User: The target is cobalt-precorrin-6Y C(15)-methyltransferase from Methanospirillum.

Target sequence: MNIDTPTKPPSGGPTKDEILAISLFKLNLSPCDIFADLGCGTGRISREVAPLVKQVLAVDKRAEACKWTEKEAHASGISNMSVFNDDNRTFLSTIDHLDSAFVGGSQGLEEVIDALAKLKVRSLVINAVMLETANTAVSYLKKHGMFREIIMAQISRSYSIGSGIMFKPIDPVFIICGGF

Starting minibinder: SVEAIARAAVAEAERILRETGSVFRATDYIQEVARRLIATSTTVSPEEIKKVLLRRYFRYVRNRPDPGR

This is the structural model for those sequences.
Amino acid sequence: MNIDTPTKPPSGGPTKDEILAISLFKLNLSPCDIFADLGCGTGRISREVAPLVKQVLAVDKRAEACKWTEKEAHASGISNMSVFNDDNRTFLSTIDHLDSAFVGGSQGLEEVIDALAKLKVRSLVINAVMLETANTAVSYLKKHGMFREIIMAQISRSYSIGSGIMFKPIDPVFIICGGF
Amino acid sequence: SVEAIARAAVAEAERILRETGSVFRATDYIQEVARRLIATSTTVSPEEIKKVLLRRYFRYVRNRPDPGR
Repeated sequence: MNIDTPTKPPSGGPTKDEILAISLFKLNLSPCDIFADLGCGTGRISREVAPLVKQVLAVDKRAEACKWTEKEAHASGISNMSVFNDDNRTFLSTIDHLDSAFVGGSQGLEEVIDALAKLKVRSLVINAVMLETANTAVSYLKKHGMFREIIMAQISRSYSIGSGIMFKPIDPVFIICGGF
Repeated sequence: SVEAIARAAVAEAERILRETGSVFRATDYIQEVARRLIATSTTVSPEEIKKVLLRRYFRYVRNRPDPGR
């Protein structure tokens, strides 16, 4: 088996359908956008965004996430994605243009927001599950005059029990929207 | 020099992209050049090597005609 081709998805799992839908709507993408998926994980956001923009820059510090993202993009016929095995802040310091971004993690979030502000990103969405992460996101976006809104998404999904239907809540997600 | 190597590398990535249509292959080439320069340079930081390569490459990618997606 080729050790450069992953056989299982990276940990963390893909973004849930409902959270993805809200995040994509709030990103308000343009066909001319250069878009960054910062902490791309399985690459689900990257693959959903690719047909909507000029270019996707998918970034993850984990080599297995990058390889999985490349594999899934090839399988989906996506041709406008570049994948980078790098730290988000370090990667952002090496580019001079970015229109939109998604941030799916909390590591180094302060520095990532500072870098996105320096790049004057038009639109960004941050998904966070921890209140402390959401607070950091809001605080740093406000510091740069980039804060637009925060949404707390609470989704319940049905499941069968006997012949009936009950609902199981999924963990709430904060969706933090910003940009210039 | 790193600048001369970067110009040559971007030109080669442009050829790869024109001939294959593959941003993945072109980007992989640029990243391979970056890795080699980082491993062999004693005077230029890894961050500066990445900047010289990636900014040139992304300007080309950003400005290229769409391949009919």

Advisor: Every structure and effect on binding discussed here is computed, not measured.

User: The first mutant is V23Y/K51T. Binder V23 touches target S79 and S82, and binder K51 touches target T94. What happens?

Advisor: Predicted affinity is about the same, so the starting design remains the incumbent. Y23 meets target Q55, S79 and N80, with a backbone hydrogen bond to S79, while T51 only grazes target S93 and T94. Gains and losses may cancel.

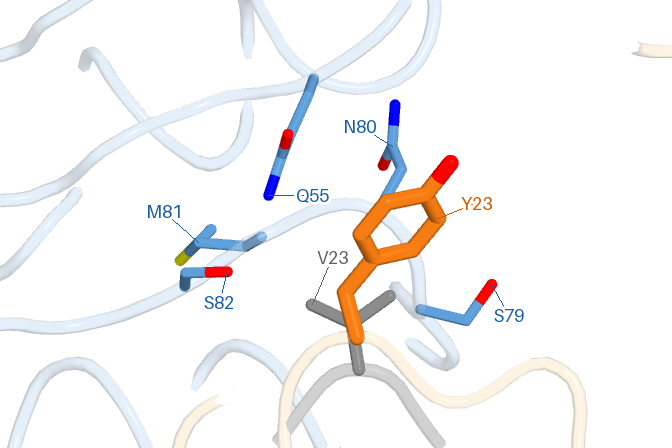
V23Y near target Q55, S79 and N80, with the old side chain gray, the new one orange and target residues blue. Dashes in these pictures mark polar contacts in a single prediction; the text counts only contacts that most of the models share.

User: What about K50Y/L54F? K50 forms a salt bridge with target D86 and touches T94, while L54 rests on target F84.

Advisor: Predicted affinity is much lower, and the binder cannot be placed reliably. Losing the salt bridge may matter, but the two substitutions cannot be separated.

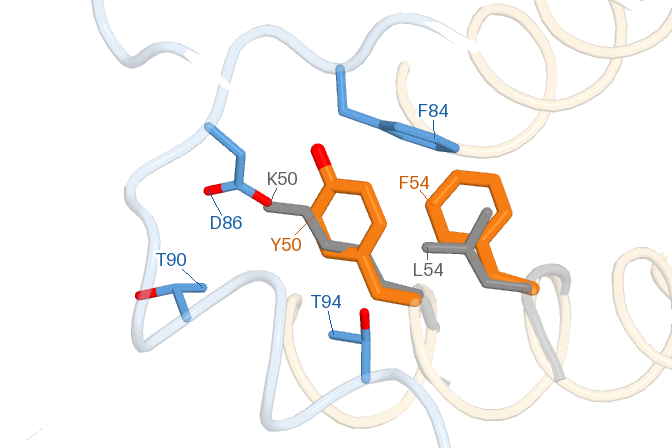
K50Y/L54F laid onto the incumbent's pose, near target F84, D86 and T94.

User: In F24W/V61E, the old F24 lies against target E70, A73, H74 and M81, and V61 against target Q55.

Advisor: This lowers predicted affinity and leaves the pose uncertain. Tryptophan may be too bulky, or the new charge unwelcome.

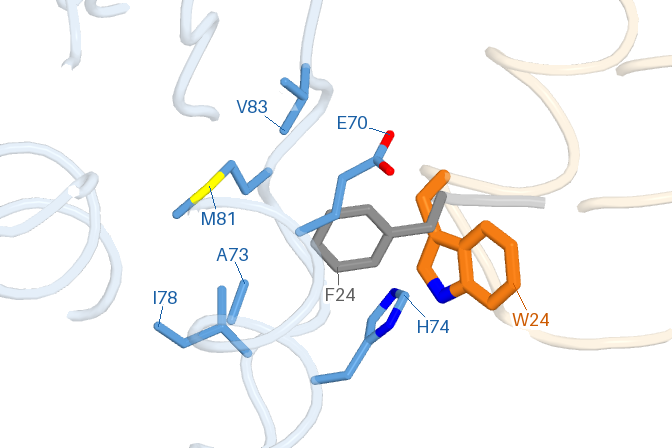
F24W beside target E70, A73, H74 and M81.

User: And F58V? F58 contacts target L57, F84, F91 and I95.

Advisor: Predicted affinity is higher, making this the incumbent. V58 keeps only target L57 from that set and adds a backbone hydrogen bond to target Q55. Binder Q31 gains a hydrogen bond to the target's N85 backbone, and binder R55 switches its own from the S93 backbone to T94. A smaller hydrophobic residue may let the helices seat better.

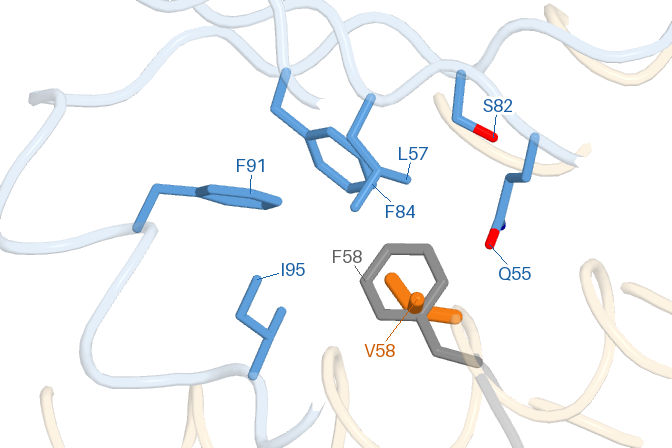
F58V among target L57, F84, F91 and I95.

User: Next is K51T/R55K. K51 touches target T94, while R55 hydrogen-bonds to that residue's backbone and leans on target D96.

Advisor: Predicted affinity falls sharply, with no dependable pose. K51T appeared earlier in a neutral pair, so suspicion falls on R55K. Lysine keeps the charge but lacks arginine's reach and broad hydrogen-bonding group.

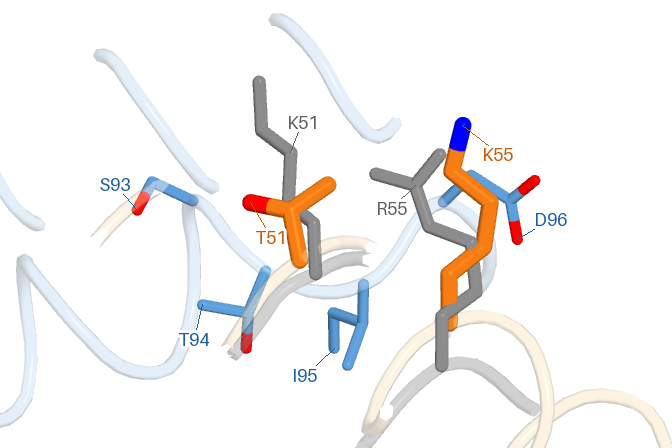
K51T/R55K near target S93, T94 and D96.

User: How does R55K/V58A fare? R55 engages target T94 and D96, and V58 engages target Q55 and L57.

Advisor: Again predicted affinity is far lower and the placement unclear. The shared R55K looks the likelier cause, though alanine may also leave too little hydrophobic surface.

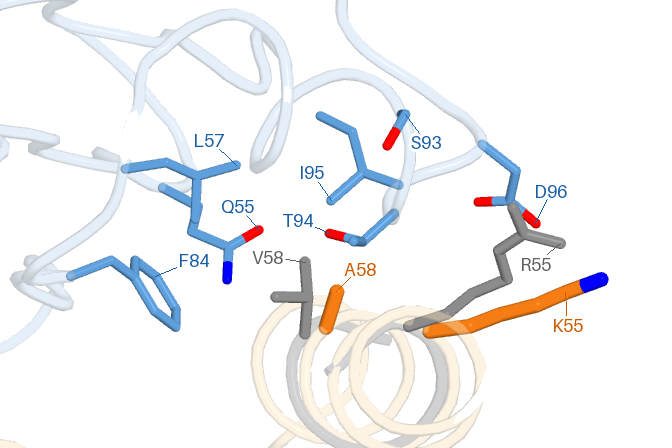
R55K/V58A laid onto the incumbent's pose, near target L57, T94 and D96.

User: Consider F24Y/L54M. F24 now touches target E70, A73, H74 and V83, while L54 just brushes target F84 and T94.

Advisor: The mutant has lower predicted affinity and no well-defined pose. The added hydroxyl might crowd position 24, but methionine could equally be responsible.

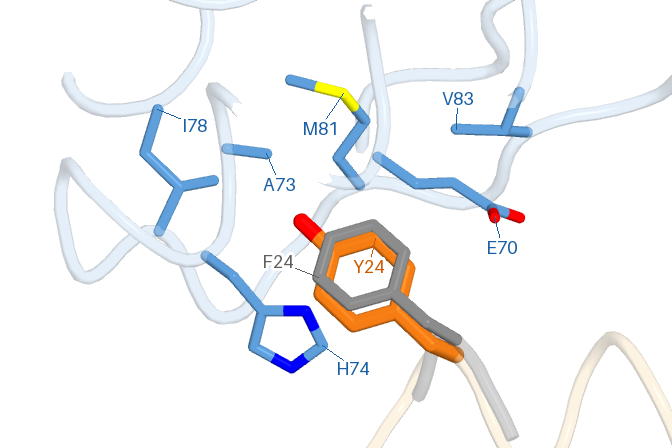
F24Y beside target E70, A73, H74 and V83.

User: What of F24L/D66E? F24 has those same partners, and loop residue D66 lightly touches target K54.

Advisor: Predicted affinity is lower. L24 retains only target H74, and E66 has no lasting contact. Leucine may be too short to span the patch, although its effect is not isolated.

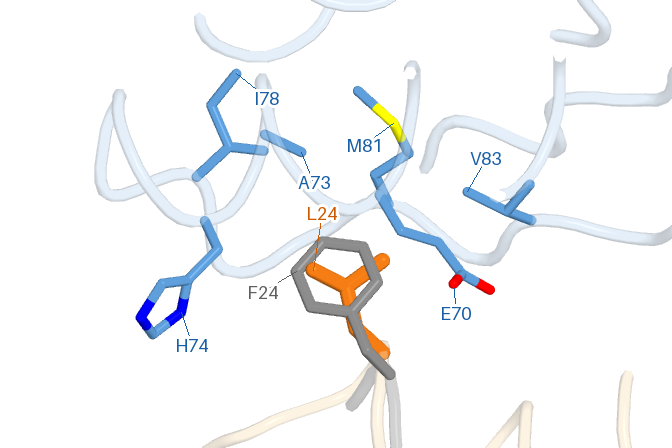
F24L beside target E70, A73, H74 and V83.

User: R55Y replaces the arginine that bonds to the target's T94 backbone and touches D96. What follows?

Advisor: Predicted affinity drops. Y55 touches and hydrogen-bonds to target D96, but the T94 bond is gone. The site seems to favor both that backbone bond and a positive charge beside the aspartate.

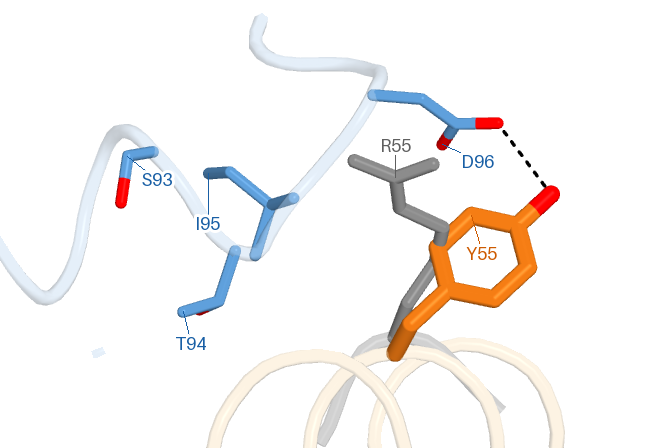
R55Y near target T94 and D96.

User: Take F24W/R55H, with F24 on target E70, A73, H74 and V83, and R55 on target T94 and D96.

Advisor: The result is much lower predicted affinity and an unresolved pose. Histidine is short and mostly neutral, so it probably cannot stand in for arginine, and tryptophan may contribute too.

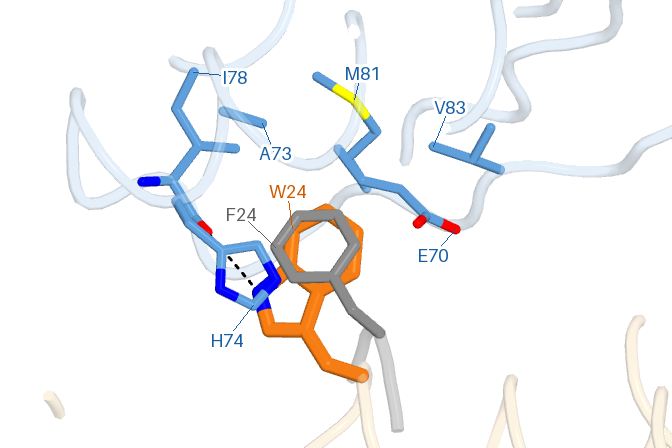
F24W, from F24W/R55H, beside target E70, A73 and H74.

User: What does V61L do? V61 makes only faint contact with target Q55 and S82.

Advisor: It raises predicted affinity and becomes the incumbent. L61 sits firmly against target Q55, while binder R62 and R64 gain hydrogen bonds to target H97 and K54, respectively. The longer side chain probably closes a gap.

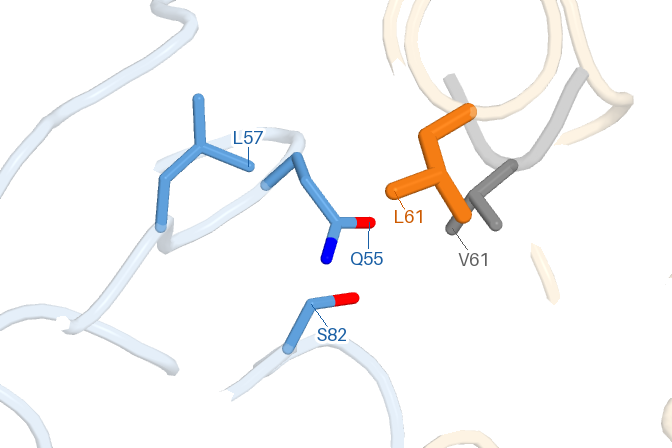
V61L near target Q55, L57 and S82.

User: In V52A/Y57F, V52 has no regular target contact and Y57 lies on target F84. How does that compare?

Advisor: Predicted affinity is higher, and both substitutions carry forward. A52 stays clear of the target, F57 keeps target F84, and binder V58 settles against target L57. Dropping the hydroxyl may suit this nonpolar spot, or alanine may stabilize the helix; neither is tested alone.

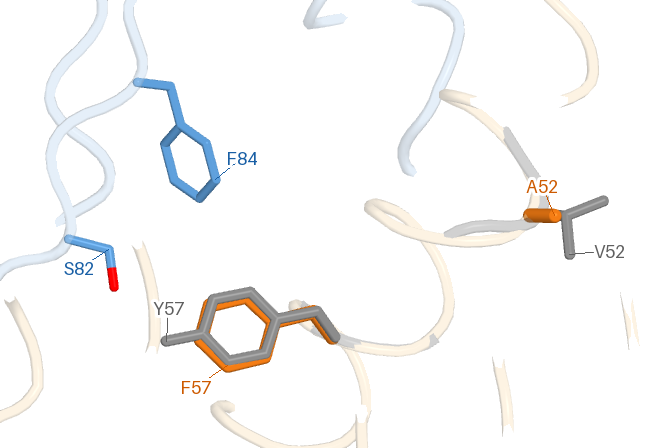
V52A/Y57F, with target S82 and F84.

User: And D28L? D28 sits close to target E70, another negative charge.

Advisor: Predicted affinity is far lower. L28 hardly reaches target E70, and binder L54 gains contact with target T94. The contacts do not explain the loss, since removing a like charge would ordinarily be expected to help.

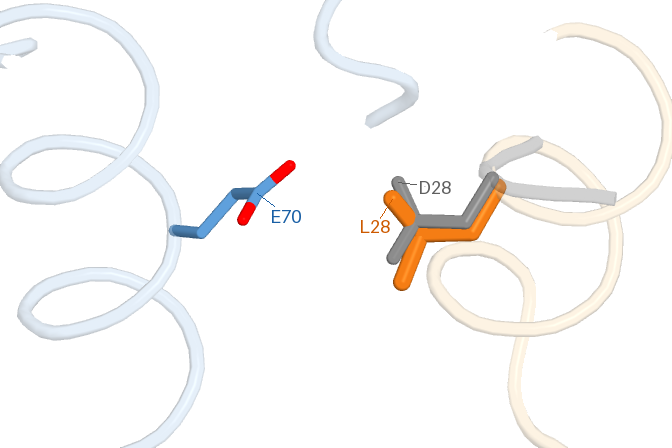
D28L beside target E70.

User: K50L/K51E changes the lysine paired with target D86 and the one touching target T94. What is the effect?

Advisor: There is a large fall in predicted affinity, with no trustworthy pose. The salt bridge is impossible and a negative charge arrives near an acidic stretch of the target; either could be costly.

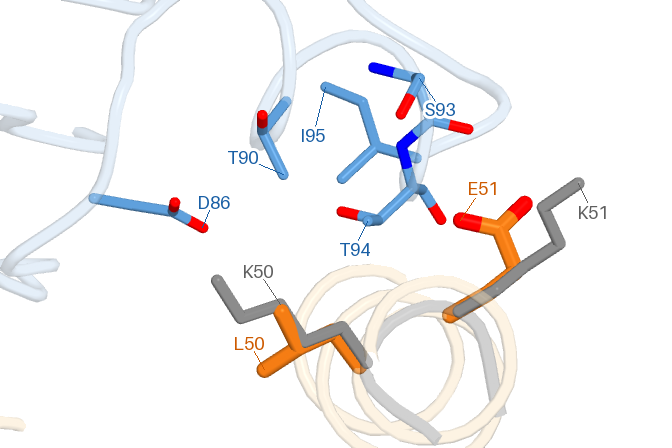
K50L/K51E laid onto the incumbent's pose, near target D86 and T94.

User: What about F24M/L54Y? Here F24 touches target E70, A73, M81 and V83, and L54 touches target F84.

Advisor: Higher predicted affinity makes this the incumbent. M24 lies along target E70, A73 and H74, while Y54 spans target F84, F91 and T94. Binder R55 now bonds to target T94 backbone to backbone. Tyrosine's wider coverage and methionine's flexibility are both plausible causes. The earlier L54F mutant also lacked K50, so it does not rule out a ring here.

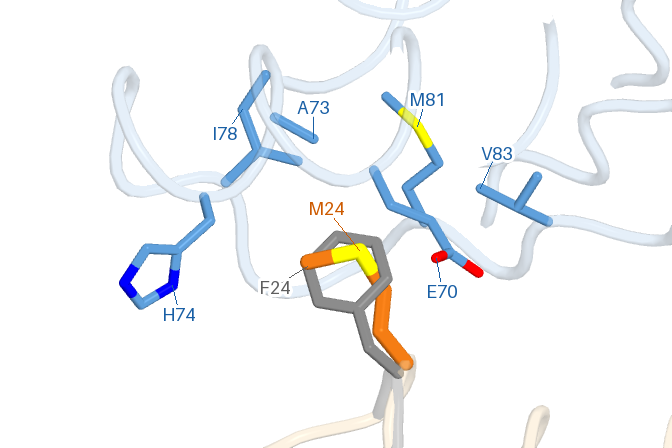
F24M, from F24M/L54Y, beside target E70, A73 and H74.

User: Now R62Y. R62 touches target I34 and H97, hydrogen-bonds to H97, and makes a backbone bond to target K54.

Advisor: Predicted affinity goes down. Y62 preserves all of that except the hydrogen bond to target H97, suggesting that this bond or arginine's charge matters.

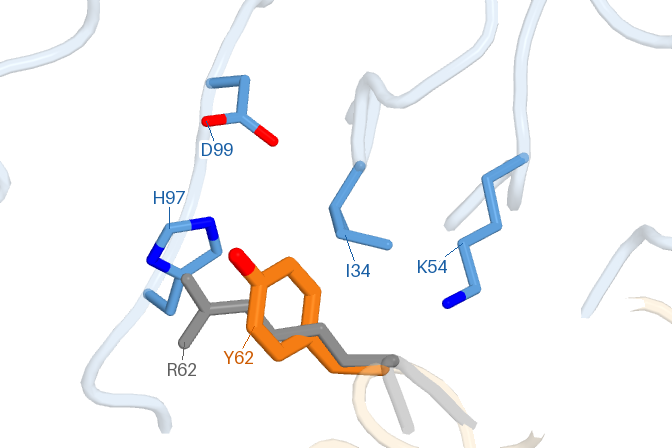
R62Y near target I34, K54 and H97.

User: How about Y54W? Y54 covers target F84, F91 and T94.

Advisor: Predicted affinity is lower. W54 keeps those partners and adds a hydrogen bond to target D86, so the contacts offer no clear explanation. The larger ring may fit less comfortably.

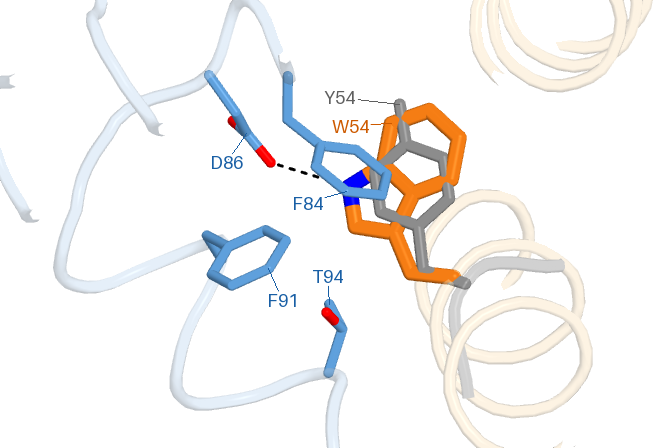
Y54W among target F84, D86, F91 and T94.

User: Which design is best overall, and what does this target want?

Advisor: The best carries F24M/V52A/L54Y/Y57F/F58V/V61L, with a confidently modelled interface and far higher predicted affinity than the start.

Final sequence: SVEAIARAAVAEAERILRETGSVMRATDYIQEVARRLIATSTTVSPEEIKKALYRRFVRYLRNRPDPGR

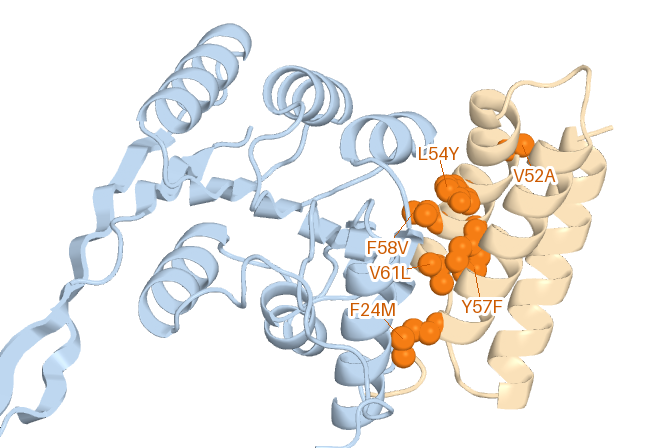
The final complex, with the target pale blue, the binder pale orange and the changed side chains as orange spheres.

The predictions favor carefully sized side chains over the target's hydrophobic patch of L57, F84, F91 and I95: on the binder, tyrosine rather than tryptophan at 54, valine rather than phenylalanine at 58, and possibly phenylalanine at 57. Leucine at 61 suits target Q55. Methionine at 24 is accepted against target E70, A73 and H74, though it is never tested alone. Binder T27 and Q31 add hydrogen bonds along target S82 to N85.

Around that core, the predictions favor basic binder residues: K50 for target D86, R55 for target T94 and D96, and R62 for target H97. Binder R59 also pairs with target D96, but is untested. Avoid replacing R55, even with lysine, and avoid tyrosine at 62 and leucine at 28. Removing K50, or putting tryptophan, tyrosine or leucine at 24, also accompanies lower predicted affinity, though only in paired substitutions.